# Designing a nanobody against desulfoferrodoxin

The target is bacterial desulfoferrodoxin: MEVLTGNVNEEKHVPFVEEMENGYRVTVGKPALHPMKEKHLIEFIELYVDGVLVGKKEFSADEEPVAVFEVAKGKQVFAREFCNLHGLWQGELE

The starting nanobody, numbered sequentially, is: QVQLQESGGGLVQSGGSLRLSCAASRNIDYSFYVGWYRQAPGNQRELVASIYGIGYTTYVDSVKGRFTISRDIAENTVYLQMNSLNPEDTAVYYCKGLEYRGSTLNSYWGKGTQVTVSS

Computed backbone of the complex, before any changes:
């Protein structure tokens, strides 16, 4: 499966990763959250820290595509998300 | 609502081991996050180790190789095995649970258990 990326703030799919006090928050959809309908939704968000998968949140329709992970912080942090229509996307902590 | 109760703390000699338990008041499944945190006198409460999902774990650098977090779904309990303890590990240890109910993130804290490591 090809991993898709982008560098524009208006990409609905590139997961936005931000640092929190005890971990990270990942949001899919900017400026507006990605739609979450049965036939078009973000199925999951995965968080990777230093190359290791450290957390995963699965979603159902009508949930917001946002996940908070309280995990030990690392040097390289990225998230992946899968949209059932548009595939797998990856975004880095900046 | 979930209530969390820590146990297993106590006094131990440097180099020793303890196992902490965090018992949950209802069934916990693989979607339930548990983290162990600690607070030494005069310090802020800090994350030590976490477990998500089917067993995705993280550890802060100061405890890697010495501490192991694990869970027993059938017993609704999360453990922290602490080996090679040193005085700098002295703190009150708390477990914290995080649970999504829909899009709402609920958090729960235990009351804490004291760990004291003597030289």
């Amino acid at each position: 499966m090809e991993v898709l990326t982008g560098n524009v703030n208006e990409e609905k799919h590139v997961p936005f990763v931000e640092e929190m006090e005890n971990g990270y928050r990942v949001t899919v959809g900017k400026p507006a959250l990605h739609p979450m309908k049965e036939k078009h939704l973000i199925e999951f968000i995965e968080l990777y820290v230093d190359g290791v998968l450290v957390g995963k949140k699965e979603f159902s329709a009508d949930e917001e595509p946002v996940a908070v992970f309280e995990v030990a912080k690392g040097k390289q942090v990225f998230a992946r998300e899968f949209c059932n229509l548009h595939g797998l996307w990856q975004g880095e902590l900046e | 609502q979930v209530q969390l109760q820590e146990s297993g703390g106590g006094l131990v000699q440097s180099g020793g081991s303890l196992r902490l338990s965090c018992a949950a008041s209802r069934n916990i499944d693989y979607s339930f996050y548990v983290g162990w945190y600690r607070q030494a006198p005069g310090n802020q409460r800090e994350l030590v180790a976490s477990i998500y999902g089917i067993g995705y774990t993280t550890y802060v650098d100061s405890v890697k190789g010495r501490f192991t977090i694990s869970r027993d779904i059938a017993e609704n309990t999360v453990y922290l095995q602490m080996n090679s303890l040193n005085p700098e590990d002295t703190a009150v240890y708390y477990c914290k649970g995080l649970e999504y109910r829909g899009s709402t993130l609920n958090s729960y804290w235990g009351k804490g258990t004291q760990v004291t490591v003597s030289s």

Every structure here is computed, and every binding outcome is a prediction drawn from a modeled interface, not a measurement.

## G to Y at position 102

The starting design is the current lead. Its G102, in CDR3, grazes the target's K57 and E63. What does Y here do to affinity?

Prediction: Affinity falls sharply. The variant cannot be placed reliably on the target. The loop may need glycine's flexibility or lack room for a ring.

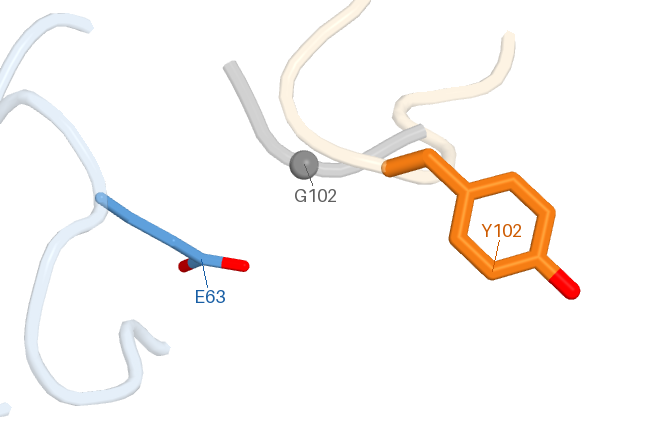
G to Y at position 102 near the target's E63, with old side chains gray, new ones orange and target residues blue. Each close-up shows one of several predicted models, with close polar atoms joined by dashes; the text goes by what most predictions agree on, which may be fewer bonds.

## Y to W at position 33

The binder's Y33, in CDR1, rests against the target's E70 and hydrogen bonds to its backbone. Does W weaken binding?

Prediction: Yes, greatly. No dependable binding mode emerges, perhaps because the larger ring crowds this spot.

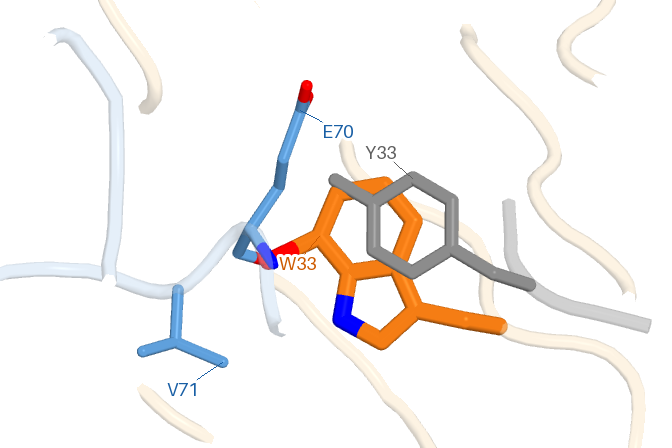
Y to W at position 33, with the target's E70 and V71.

## Y to W at position 100

In CDR3, Y100 lies against the target's K57 and hydrogen bonds to the backbone of V68. Is the W variant a stronger or weaker candidate?

Prediction: Much weaker, it seems, with its placement uncertain. Tryptophan is aromatic too, but probably cannot match tyrosine's shape and hydrogen bonding.

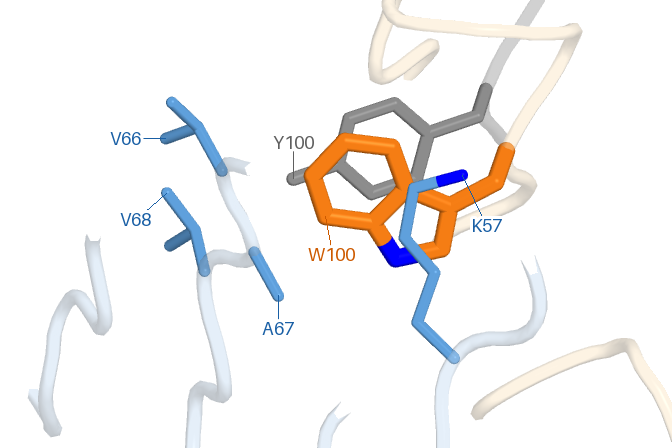
Y to W at position 100, with the target's K57 and V66 to V68.

## Y to E at position 33 and Y to F at position 100

These tyrosines bond to the target's backbone at E70 and V68, respectively. With E and F in their places, does the binder hold on as well?

Prediction: No, far less well, and its position is unresolved. The new glutamate could repel the target's E70, while phenylalanine lacks a hydroxyl. This design cannot separate the two effects.

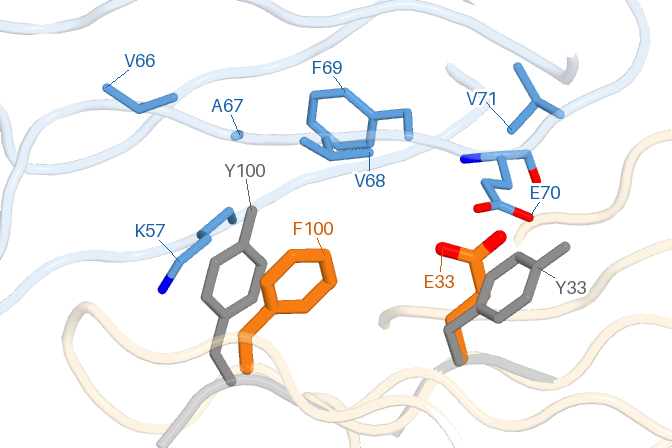
Y to E at position 33 and Y to F at position 100, with the target's K57, V68 and E70.

## Y to F at position 52 and L to F at position 98

Y52, in CDR2, contacts the target's G55, F69 and V71 and bonds to the backbone of V68 and E70. L98, in CDR3, touches E70. How do two phenylalanines affect affinity?

Prediction: Affinity decreases. The modeled complex is unreliable. Either the missing hydroxyl at 52 or the rigid ring at 98 could be responsible.

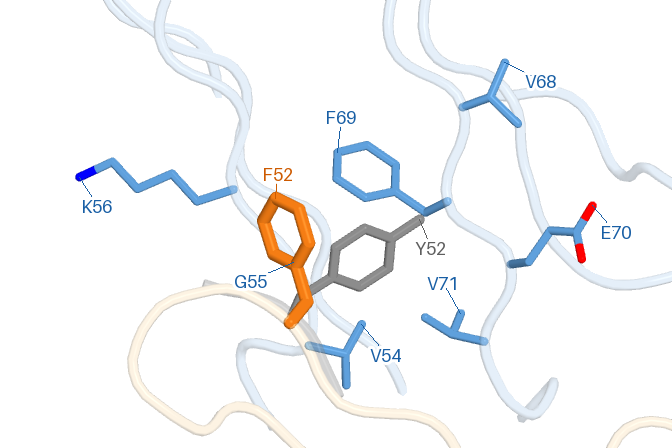
Y to F at position 52, with the target's G55 and V68 to V71.

## T to V at position 58 and Y to W at position 100

T58, in CDR2, touches the target's V54, V71 and A72 and bonds to the A72 backbone. Y100 meets K57 and V68. Does changing them to V and W weaken binding?

Prediction: Yes, severely, and no clear arrangement appears. W at 100 already fares badly alone, so we learn little about the valine.

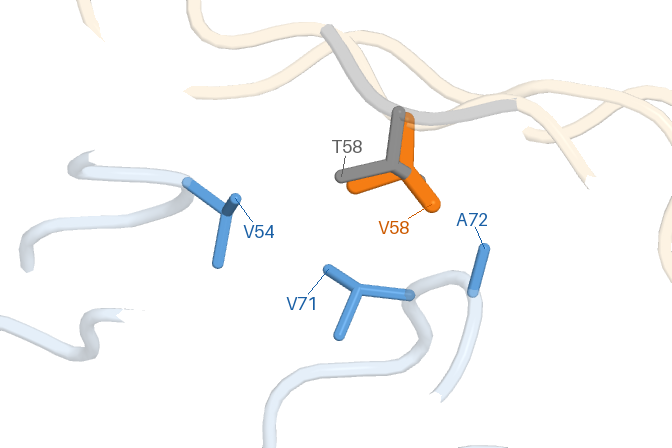
T to V at position 58, with the target's V54, V71 and A72.

## Y to F at position 100

Y100 pairs its contact with the target's K57 with a bond to the V68 backbone. Does F alone make a stronger or weaker candidate?

Prediction: A far weaker one, which the model cannot seat with confidence. Only the hydroxyl is gone, suggesting that its hydrogen bonding matters greatly.

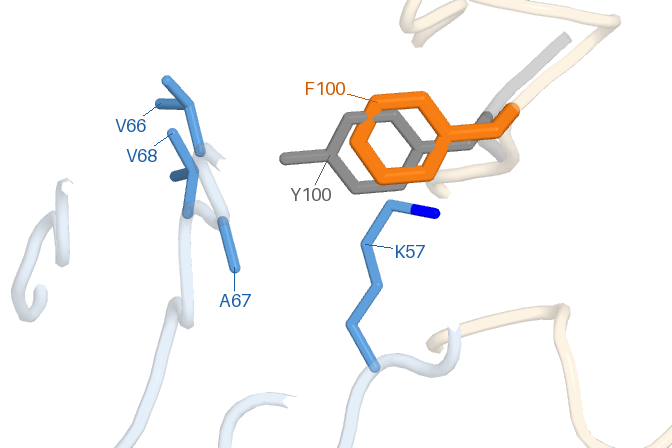
Y to F at position 100, with the target's K57 and V66 to V68.

## Y to L at position 52 and Y to E at position 100

Y52 covers the target's G55, F69 and V71, Y100 meets K57, and both bond to its backbone. With L and E, is the target held as well as before?

Prediction: No, much less well. The docking is doubtful. Glutamate might pair with the target's K57, but any such gain apparently fails to offset losing two tyrosines.

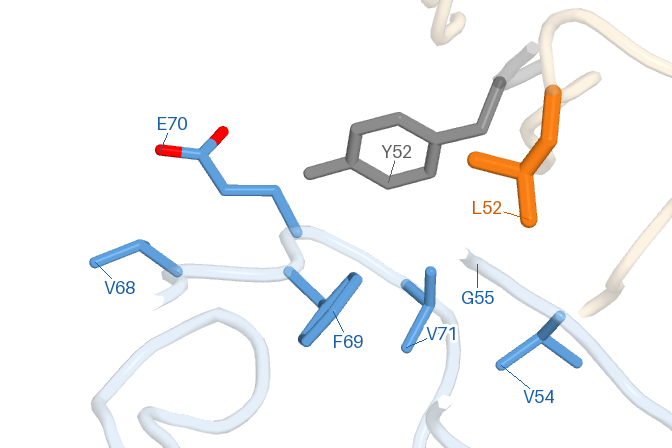
Y to L at position 52, with the target's G55, F69 and V71.

## T to V at position 58

T58 bonds to the target's A72 backbone beside the hydrophobic V54 and V71. What is the effect of V alone?

Prediction: Affinity drops steeply, leaving no trustworthy interface. Valine is about threonine's size but has a methyl in place of the hydroxyl, so the lost hydrogen bond is the likely cause.

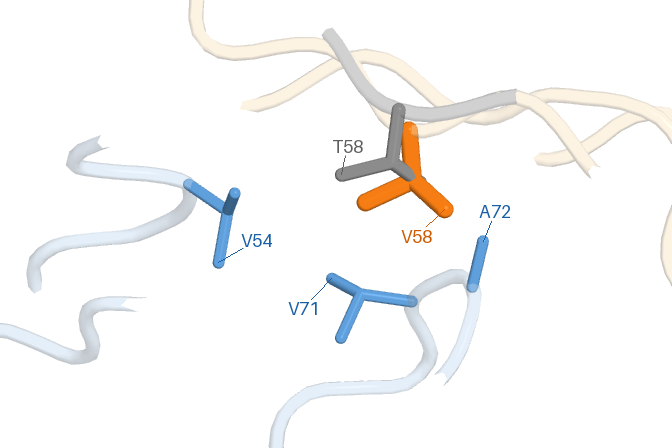
T to V at position 58, beside the target's V54, V71 and A72.

## L to M at position 98

The binder's L98 leans on the target's E70. Does M weaken binding?

Prediction: No, it strengthens it, and this design becomes the current lead. M98 touches the same residue, so the contacts do not explain the gain. Its flexible, unbranched chain may simply fit better.

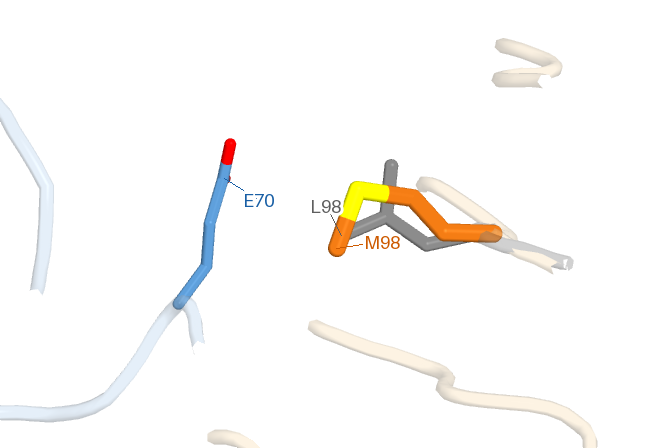
L to M at position 98, with the target's E70.

## S to N at position 31 and Y to S at position 33

In CDR1, S31 makes no lasting contact with the target, while Y33 touches E70 and bonds to its backbone. Do N and S make a stronger or weaker candidate?

Prediction: Much stronger, it seems. Both mutations join M98 in the current lead. Neither new residue steadily touches the target, so direct contacts offer no explanation. Less bulk at 33 might let the loops settle, consistent with tryptophan's poor result, but neither mutation is tested alone.

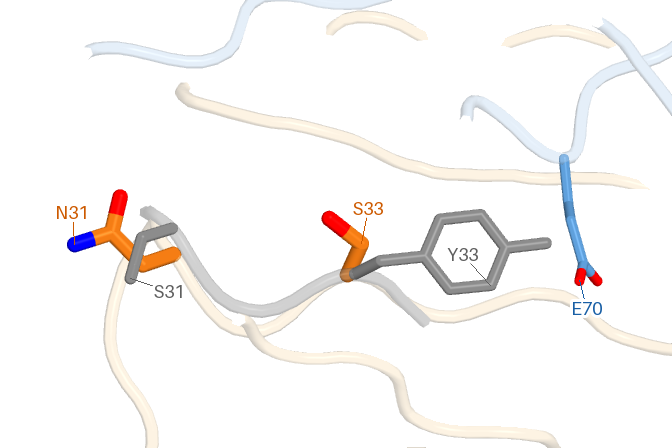
S to N at position 31 and Y to S at position 33, with the target's E70.

## Y to R at position 52 and S to V at position 103

In the current lead, Y52 still covers the target's G55, F69 and V71 and bonds to the E70 backbone. S103, in CDR3, touches E64 and bonds to its backbone. With R and V, does the binder hold on as well?

Prediction: No, its grip is far poorer and its orientation unclear. Arginine brings charge to a hydrophobic patch and valine removes a hydroxyl; either may be costly.

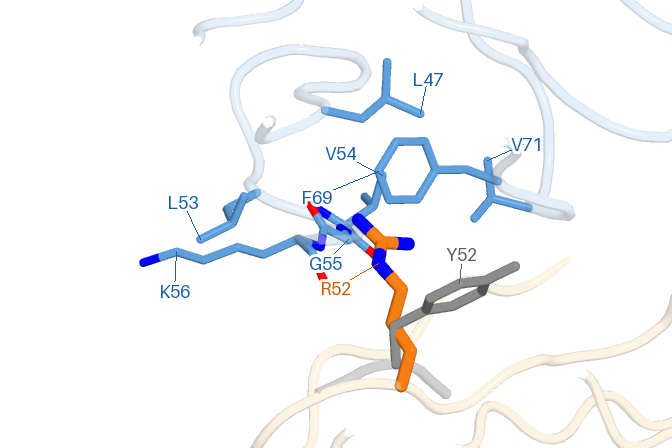
Y to R at position 52, with the target's V54, G55, F69 and V71.

## G to R at position 102

G102 now brushes only the target's E63. How does R affect affinity?

Prediction: Affinity decreases greatly. No credible complex forms in the model, despite the opposite charges. As with tyrosine, the loop may not accommodate a large side chain.

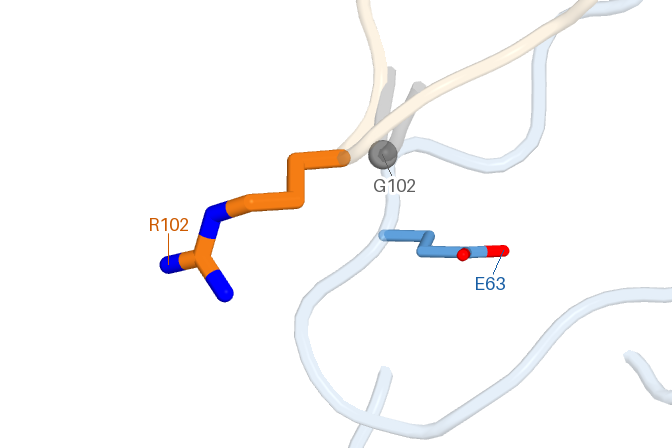
G to R at position 102, with the target's E63.

## Y to K at position 52 and Y to L at position 56

These CDR2 tyrosines cover neighboring target surfaces: Y52 meets G55, F69, E70 and V71, and Y56 meets L53, V54 and G55. Do K and L weaken binding?

Prediction: Yes, by a wide margin, and the binder finds no definite position. Two broad rings probably suit these strands better, though the blame cannot be divided.

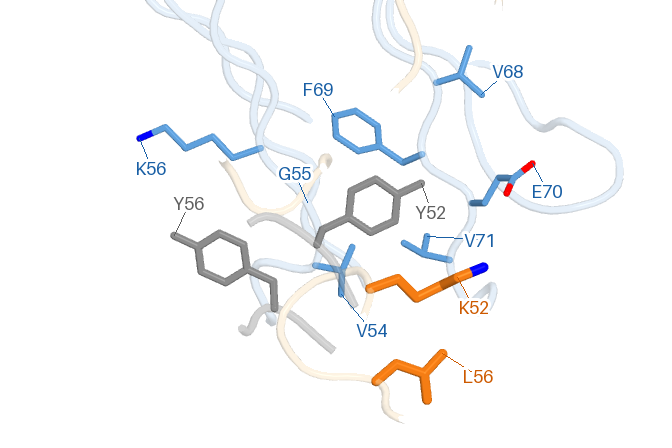
Y to K at position 52 and Y to L at position 56, with the target's V54, G55, F69 and V71.

## T to S at position 58

T58 contacts the target's V54, V71 and A72, bonding to the A72 backbone. Is the S variant a stronger or weaker candidate?

Prediction: Stronger, and it becomes the current lead. S58 keeps the hydrogen bond and the V54 contact but no longer rests on V71 or A72. The binder's Y56 now reaches the target's K56, and its framework V60 reaches A72. Dropping a methyl while keeping the hydroxyl may allow a closer fit.

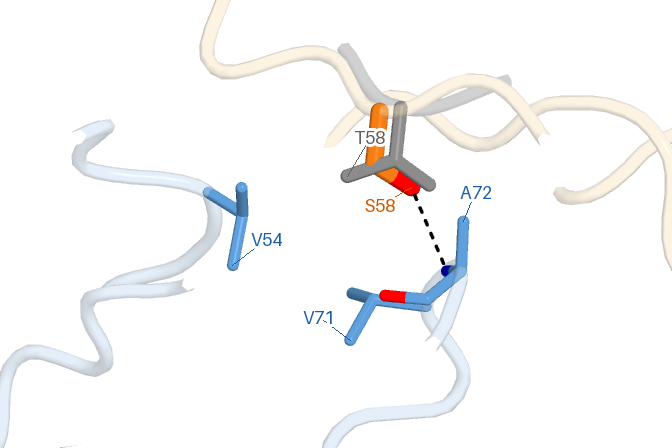
T to S at position 58, with the target's V54, V71 and A72.

## Y to R at position 100

Y100 still lies along the target's K57 and bonds to the V68 backbone. Does the R variant hold on as well?

Prediction: No, far less well, and where it sits is uncertain. Arginine can donate hydrogen bonds, but it probably misses tyrosine's geometry and may repel K57.

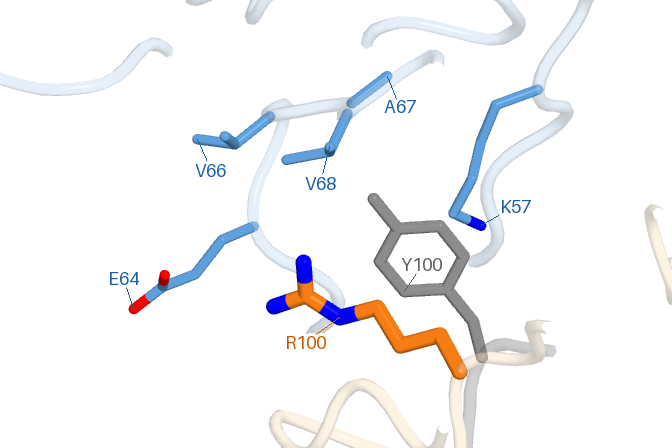
Y to R at position 100, with the target's K57, E64 and V68.

## S to Y at position 58

S58 touches the target's V54 and bonds to the A72 backbone. What does Y do to affinity?

Prediction: Affinity falls heavily, with no convincing fit. Tyrosine has a hydroxyl, but likely carries it too far out for this tight site.

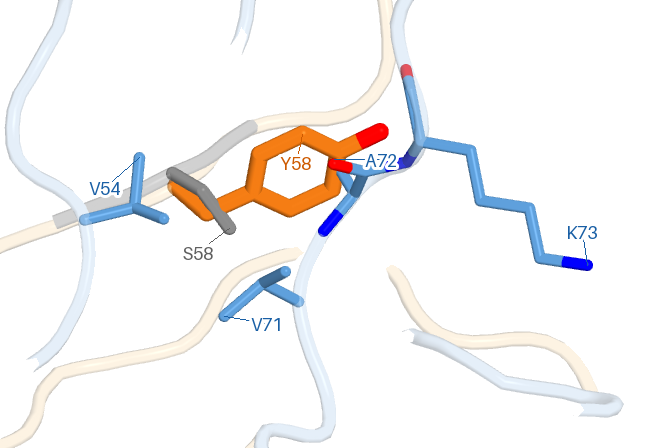
S to Y at position 58, with the target's V54, V71 and A72.

## Y to T at position 52

Y52 spans the target's G55, F69 and V71 and bonds to the E70 backbone. Does T weaken binding?

Prediction: Yes, drastically, and the interface cannot be defined. Threonine is probably too short to cover the patch or reach the backbone.

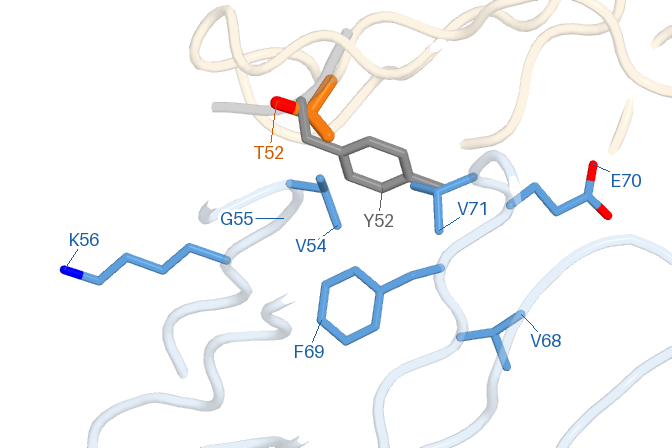
Y to T at position 52, with the target's G55 and F69 to V71.

## What the target wants

The best design carries S to N at position 31, Y to S at 33, T to S at 58 and L to M at 98. It has a confidently modeled interface and is predicted to bind far better than the start.

Its sequence is: QVQLQESGGGLVQSGGSLRLSCAASRNIDYNFSVGWYRQAPGNQRELVASIYGIGYTSYVDSVKGRFTISRDIAENTVYLQMNSLNPEDTAVYYCKGMEYRGSTLNSYWGKGTQVTVSS

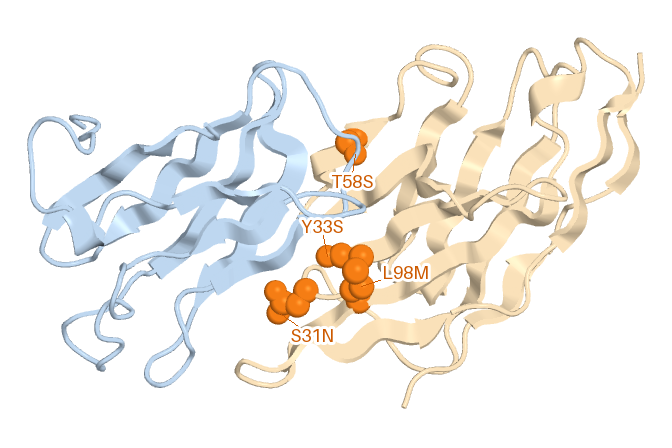
The final complex, with the target pale blue, the binder pale orange and the mutated side chains as orange spheres.

The predictions favor a binder that covers the target's exposed strands and hydrogen bonds to its backbone. That means tyrosine at 52, over G55, F69 and V71 and bonded to E70; tyrosine at 100, between K57 and V68; and a small hydroxyl side chain at 58, preferably serine, for A72. They also favor methionine at 98, glycine at 102, and N31 together with S33.

Other modeled contacts are worth keeping, though none is tested alone. The binder's Y37 hydrogen bonds to the target's E70, and K96 forms a salt bridge with it. Y56 lies along L53 to K56, S103 bonds to the E64 backbone, and L47, S50, V60 and L105 rest on V71, A72 or V68.

The predictions argue against large residues at 58 or 102, tryptophan at 33, removing the hydroxyl at 58 or 100, and trading the tyrosine at 52 or 100 for a seemingly complementary side chain.